The target is a TIGR03668 family PPOX class F420-dependent oxidoreductase from a Chloroflexota bacterium.

Target sequence: MATLDDVRAQLEAARHGYLSTASADAAPHLQPVVFQVVGEAVYIAIDEKPKTTLRLRRLTNIEENPRFALLIDHYDDDWSRLWWVLLRGPAEALWPSEWDAEEAERVIAALRGKYPQYESMDLEERPLLRLRPDRVTRWSASGDYR

Starting minibinder sequence: GMTPAEILRSMVEVLEDEDKESEEERKAFEDFRATVEEAFDEHGLDFDDPDADMSPDTFRDIYEEMMIAPARYFPQ

This is the structural model for those sequences.
Amino acid sequence: MATLDDVRAQLEAARHGYLSTASADAAPHLQPVVFQVVGEAVYIAIDEKPKTTLRLRRLTNIEENPRFALLIDHYDDDWSRLWWVLLRGPAEALWPSEWDAEEAERVIAALRGKYPQYESMDLEERPLLRLRPDRVTRWSASGDYR
Amino acid sequence: GMTPAEILRSMVEVLEDEDKESEEERKAFEDFRATVEEAFDEHGLDFDDPDADMSPDTFRDIYEEMMIAPARYFPQ
């Protein structure tokens, strides 16, 4: 069974992935996301500020069913170079009032380092998703993940 | 090297070989496998035929459906 360390380089390099969450009724919601691995977790910033009358489906799903699946892949017309990585595990939505300040600083810096677009956004005022993989599955057409 | 059909089957095998820790995971894998078999059938191919011959366009169509399906079926 693969570990997070086995796929850390792929997670650090990948520019996007596909996040799946599900409501309590197990209706899955799949969407493209950007992310960064920091320590033993993967983090996703929510792009818009929370409102009292509106909530993102991802946040609602995780509150009801705190599990995630995250897929990253490499497509190549040389099919021997195809691979993907699937992470699964518990997920948690973290509101700014709940953050450990040192963790949040590291995560926000890592996200801004990976995605310069975040420099102009107020990430400090937005929730984070913390994804803690407890299972890593990977597949490669040739056994190579480069 | 592997044939296109062998490549696609190896994706199923990696998920089949995992321990399923719950009935939900077993059902998710069976739903995933059924989706793959249907994708083959829609292209006139038999998933269980190791020598299935497929065009590059057919391979890409099936691969794209199979690649995203684990995330769809396994967050439960």

Nothing here is measured: every structure and every outcome is a computed prediction.

## Variant 1: P75->V + Q76->T

At the binder's C-terminus, P75 only grazes target S20 and N65, and Q76 brushes target A22 and A26. Per the model, P75->V + Q76->T probably enhances recognition of the target by a wide margin.

V75 settles against target S20, T21, P28 and F68, while T76 finds no lasting partner. Binder P70 also gains target W84. Valine likely anchors a loose tail, though neither mutation is tested alone. This becomes the working design.

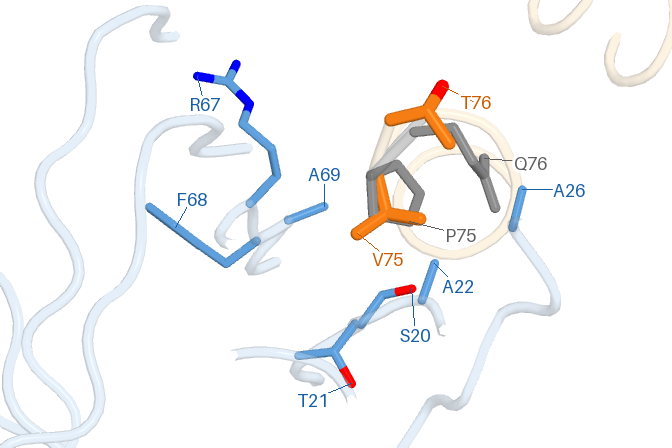
P75->V + Q76->T near target S20, T21 and F68, with old side chains in gray, new ones in orange and target residues in blue. Here and below, any dashes link polar atoms that lie close in one sampled model; a bond that most other predictions lack is treated as absent in the text.

## Variant 2: V14->Q + A71->V

Binder V14, in helix 1, rests on target W139, and A71, in helix 3, makes a backbone hydrogen bond to target S20. With V14->Q + A71->V, the binder ends up binding worse in the prediction, so both are dropped.

Q14 stays on W139, and V71 keeps its hydrogen bond while adding target Y18, L30, A69, L70, L71 and L86. Binder M67 gains target W84 as P70 loses it. Valine's extra contacts may reflect crowding, or polar glutamine may suit the tryptophan poorly.

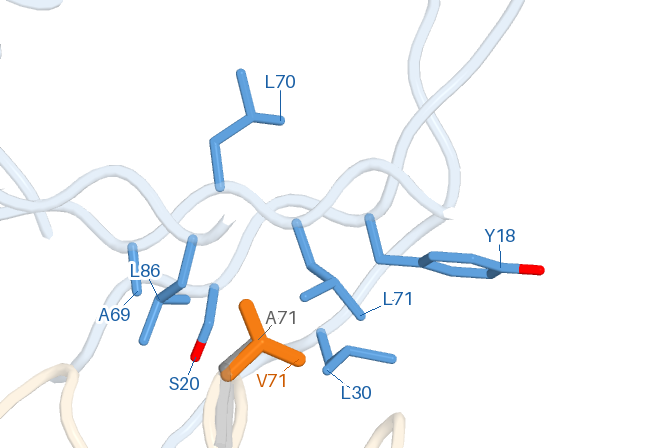
A71->V among target Y18, S20, L30 and L71.

## Variant 3: V14->L + F59->H

Binder V14 touches target W139, while F59, in helix 3, lies against target W79 and L82. When V14->L + F59->H goes in, predicted binding worsens, and the working design stands.

L14 still meets W139. H59 contacts and hydrogen bonds to W79 but loses L82, and binder E18 stops packing against target T137. A smaller, more polar ring plausibly covers the greasy W79 patch less well, although leucine may share the blame.

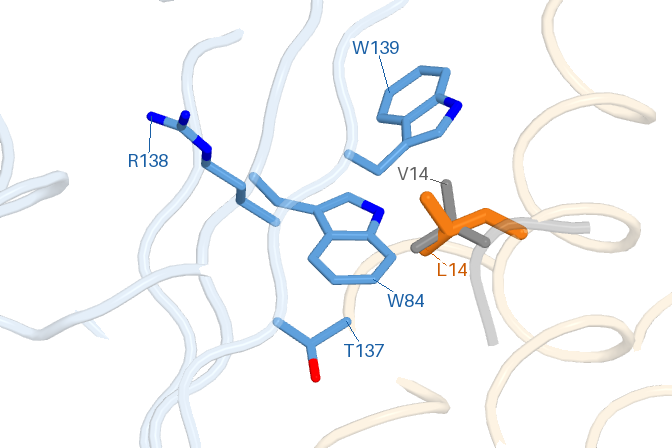
V14->L beside target W84, T137 and W139.

## Variant 4: S10->W + F59->D

Binder S10, in helix 1, hydrogen bonds to target W139, and F59 covers target W79 and L82. For binding to the target, S10->W + F59->D is predicted to be very harmful, and it is discarded.

The binder can no longer be placed reliably, so there are no new contacts to read. Tryptophan may not fit in serine's space, and aspartate would put a charge against a hydrophobic surface.

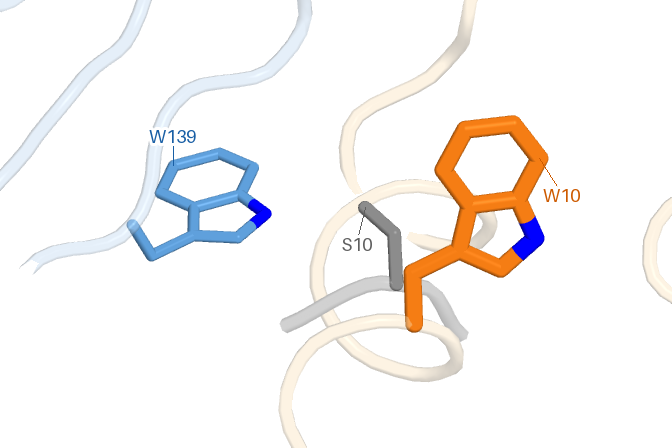
S10->W next to target W139, with the variant laid onto the earlier design's pose.

## Variant 5: I7->G + L15->I

Along helix 1, binder I7 contacts target W79, W139 and A141, and L15 leans on target W84. Relative to the working design, I7->G + L15->I makes a much poorer predicted binder and is not kept.

I15 retains W84, but G7 only skims W139. Binder Y63 trades target W139 for a hydrogen bond to target D73, and P70 leaves W84. Glycine is the likelier culprit, since it removes hydrophobic bulk and tends to destabilize helices.

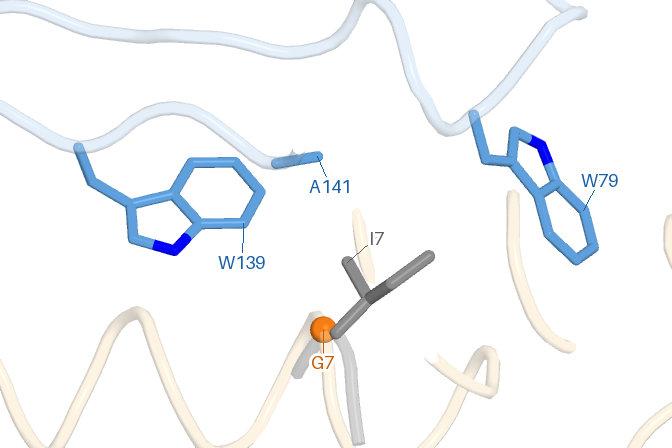
I7->G facing target W79, W139 and A141.

## Variant 6: E18->R + V75->L

Binder loop residue E18 forms salt bridges with target R88 and R135 and hydrogen bonds to target T137. V75 sits on target S20, T21, P28 and F68. Think of E18->R + V75->L as a major downgrade to predicted binding, leaving the working design unchanged.

R18 now brings positive charge close to both target arginines, while L75 exchanges target P28 for A22 and A69. With the tail still seated, charge repulsion is the simplest explanation.

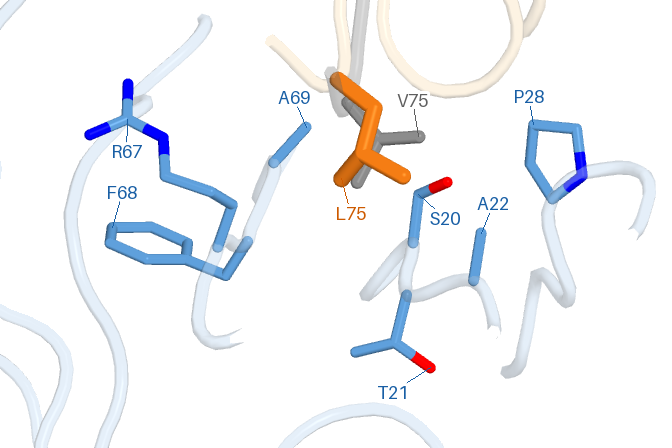
V75->L against target S20, T21, A22, F68 and A69.

## Variant 7: E21->L + I68->V

Binder E21, in the same loop as E18, pairs with target R135, and I68, in helix 3, touches target Y18 and L30. Per the model, E21->L + I68->V probably impairs recognition of the target, so neither mutation stays.

L21 hardly reaches R135, V68 has no stable contact, and binder P70 slips off target W84. Losing the salt bridge, shortening the hydrophobic side chain, or both could account for the decline.

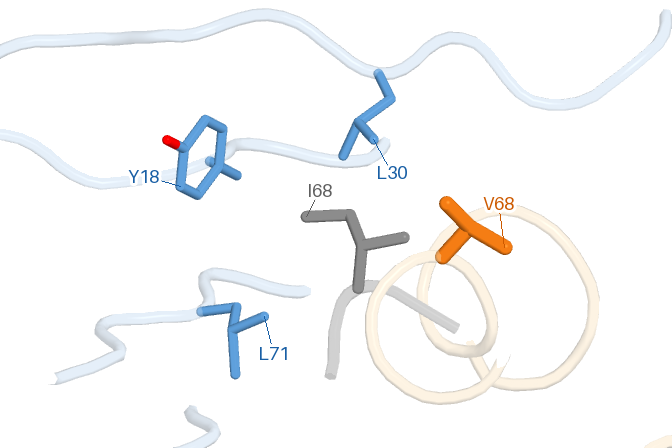
I68->V near target Y18, L30 and L71.

## Variant 8: F59->W + V75->Q

Binder F59 lies on target W79 and L82, and V75 on target S20, T21, P28 and F68. As for F59->W + V75->Q, modelled binding ends up far worse, and the pair is set aside.

W59 keeps the same partners. Q75 hydrogen bonds to S20 but gives up P28 and F68. Binder Y63, I68 and P70 also lose target W139, Y18 and W84, respectively, suggesting that the bulkier ring or the polar tail shifts helix 3.

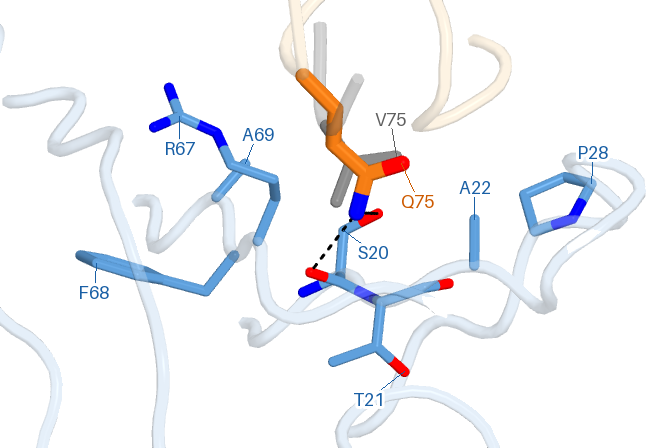
V75->Q with target S20, T21, A22, P28 and F68.

## Variant 9: S10->N + Y63->K

Binder S10 hydrogen bonds to target W139, and Y63, in helix 3, nestles among target Y75, L82 and W139. The computed consequence of S10->N + Y63->K is that binding worsens sharply, so the working design stays.

N10 preserves the hydrogen bond, while K63 touches target Y75 and W79 but neither L82 nor W139. Binder I7 loses target A141, and M67 loses target D73. Lysine is probably a poor substitute for a flat ring here, though asparagine may also be too large.

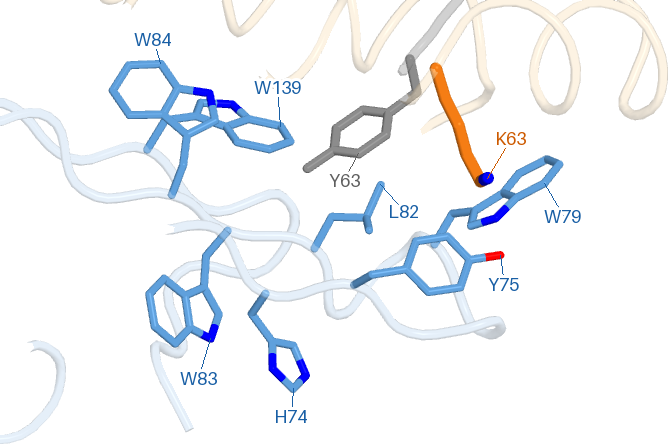
Y63->K among target Y75, W79, L82 and W139.

## Variant 10: E18->F + E21->D

Binder E18 engages target R88, R135 and T137, and E21 also pairs with R135. For binding to the target, E18->F + E21->D is expected to be harmful and is not carried forward.

F18 merely brushes R135, and D21 makes no persistent contact. Binder D17 picks up a backbone hydrogen bond to R135, while I7 loses target W79. The loop's missing salt bridges are the likely cost.

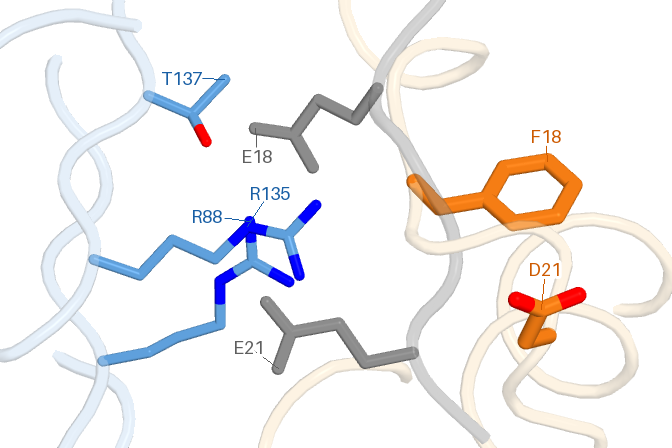
E18->F + E21->D opposite target R88, R135 and T137.

## Variant 11: E18->D + V75->P

Binder E18 spans target R88, R135 and T137, while V75 holds the tail on target S20, T21, P28 and F68. Compared with the working design, E18->D + V75->P gives a far poorer binder in the model and is dropped.

The shorter D18 keeps the R88 salt bridge and T137 hydrogen bond but misses R135. P75 comes away from the target, although binder T76 gains target R67. Restoring proline probably undoes the anchoring from variant 1, and the shorter acid may add to the loss.

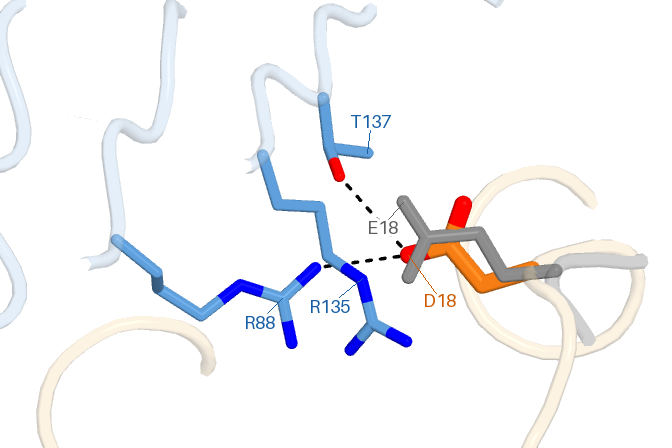
E18->D beside target R88, R135 and T137.

## Variant 12: S10->F + R72->M

Binder S10 hydrogen bonds to target W139, and R72, late in helix 3, rests on target P28. Think of S10->F + R72->M as a steep downgrade to computed binding; neither is kept.

No trustworthy bound arrangement emerges. As in variant 4, a large aromatic replaces S10, which points to a lack of room there, but both cases involve a second mutation.

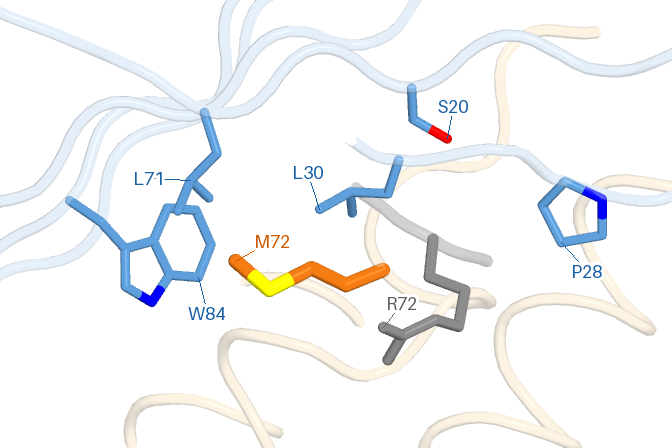
R72->M near target S20, P28 and L30, with the variant laid onto the earlier design's pose.

## Variant 13: P4->V + E21->D

Binder P4, early in helix 1, touches target W79, and E21 forms a salt bridge with target R135. Per the model, P4->V + E21->D probably leaves recognition of the target intact. With no clear gain, the working design remains.

V4 still meets W79, D21 still pairs with R135, and binder R60 gains target Y75. Each replacement seems to preserve the chemistry its position needs.

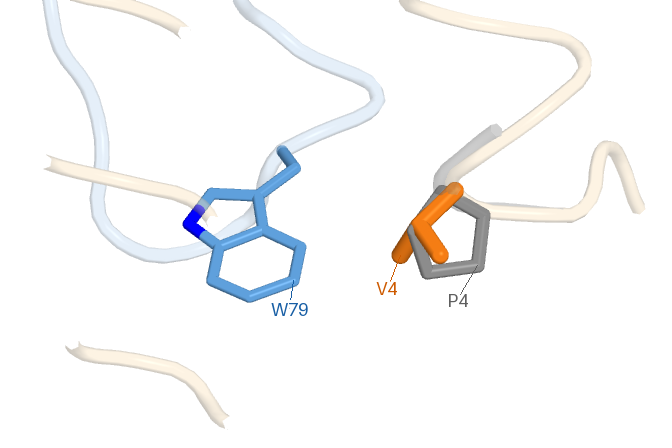
P4->V against target W79.

## Variant 14: S10->A + R72->Q

The hydroxyl of binder S10 can hydrogen bond to target W139, while R72 lies against target P28. With S10->A + R72->Q, predicted binding ends up much worse, and the variant is discarded.

A10 touches W139 without that bond, and Q72 stays on P28. Binder R60 gains a salt bridge to target D77, but I7, Y63 and I68 lose target A141, W139 and Y18, respectively. Small size alone may not suffice at position 10, though glutamine's share is unknown.

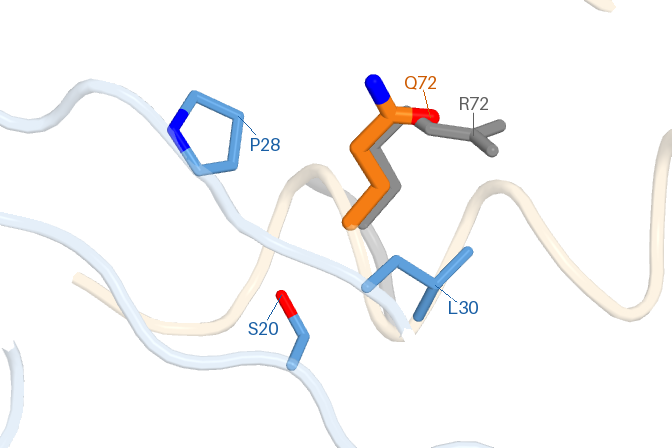
R72->Q beside target S20, P28 and L30.

## Variant 15: P70->M + R72->L

In helix 3, binder P70 contacts target W84, and R72 contacts target P28. With P70->M + R72->L in place, predicted binding improves greatly, making this the new working design.

M70 reaches target W84 and L86, and L72 covers target P28 and L30. Among other shifts, binder Y63 swaps target W139 for a hydrogen bond to target D73. Broader hydrophobic coverage probably helps, and removing a proline may steady the helix, but the mutations are not separated.

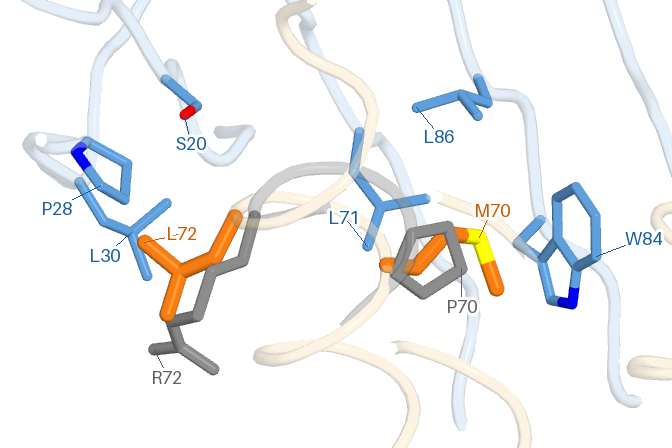
P70->M + R72->L with target P28, L30, W84 and L86.

## Variant 16: L72->A + T76->Q

Binder L72 lies across target P28 and L30, while T76 just grazes target R67. For binding to the target, L72->A + T76->Q is predicted to be largely inconsequential, and the working design is retained.

A72 keeps only P28, and Q76 lightly touches target A22, A26 and R67. Leucine's reach to L30 thus looks dispensable, hinting that the previous gain owes more to M70 or to removing arginine.

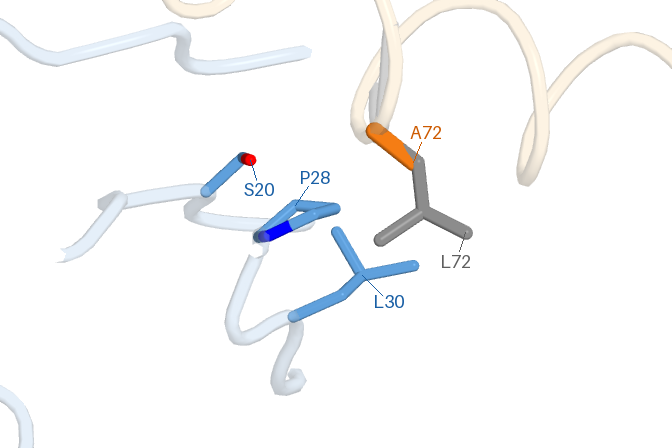
L72->A near target S20, P28 and L30.

## Variant 17: D19->N + I68->R

Binder loop residue D19 has only glancing contact with target R135, as I68 now does with target L30. Relative to the working design, D19->N + I68->R yields a roughly equivalent predicted binder and is not adopted.

N19 hydrogen bonds to target R88, which binder F74 also contacts, and R68 remains peripheral. Binder E18 loses its R88 salt bridge and its hydrogen bond to target T137 but gains a backbone hydrogen bond to R135. These exchanges may cancel out.

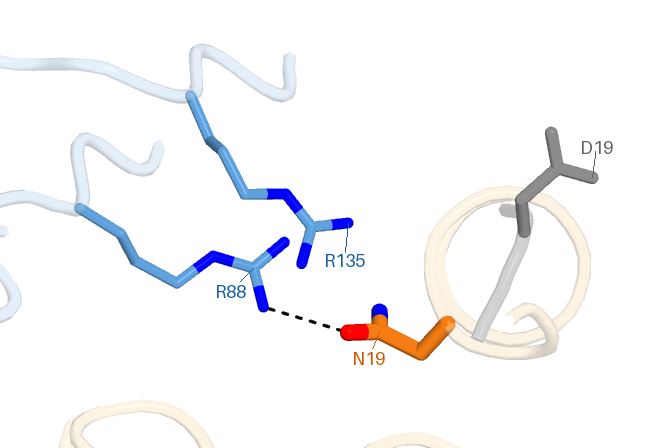
D19->N near target R88 and R135, with the old binder laid onto the new pose.

## Variant 18: E18->D + D19->Y

Binder E18 forms salt bridges with target R88 and R135 and hydrogen bonds to target T137, while D19 skims R135. Think of E18->D + D19->Y as a downgrade to modelled binding, so it is left out.

D18 holds T137 and makes a backbone hydrogen bond to R135, but forms neither salt bridge. Y19 lies on target L86 and R88, binder E25 pairs with R88, and V14 loses target W139. The new contacts apparently do not repay the losses.

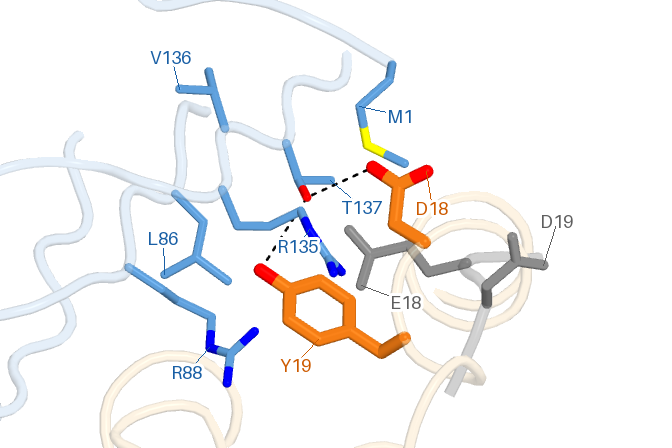
E18->D + D19->Y among target L86, R88, R135 and T137.

## The final design and what the target wants

The best design overall is variant 15, carrying P70->M + R72->L + P75->V + Q76->T. It is predicted to bind far better than the start, and its interface is modelled with confidence.

Final sequence: GMTPAEILRSMVEVLEDEDKESEEERKAFEDFRATVEEAFDEHGLDFDDPDADMSPDTFRDIYEEMMIAMALYFVT

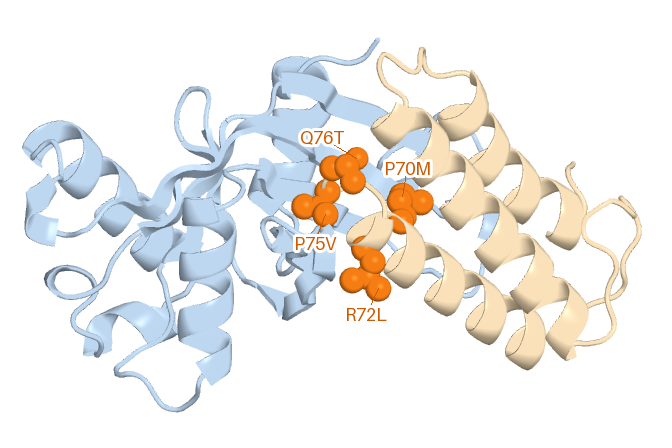
The whole final complex, with the target in pale blue, the binder in pale orange and side chains that differ from the start as orange spheres.

The predictions favor hydrophobic coverage of target W79, W84 and W139 and their neighbors, supplied by binder I7, M11, V14 and L15 in helix 1 and F59, Y63, M67 and M70 in helix 3. They also favor a compact hydrophobic residue such as valine at binder position 75, against target S20, T21 and F68. The preferred polar partners are serine at position 10, small and able to hydrogen bond to target W139, and glutamate at 18, long enough to pair with both target R88 and R135. Binder positions 4, 72 and 76 tolerate some change, as does 68 once it sits at the margin.

Because mutations come in pairs, the cautions are inferences. On the binder, the predictions argue against glycine at 7, replacing S10 or E18, enlarging A71, polar or bulkier substitutes for F59, lysine at 63, and proline or glutamine at 75.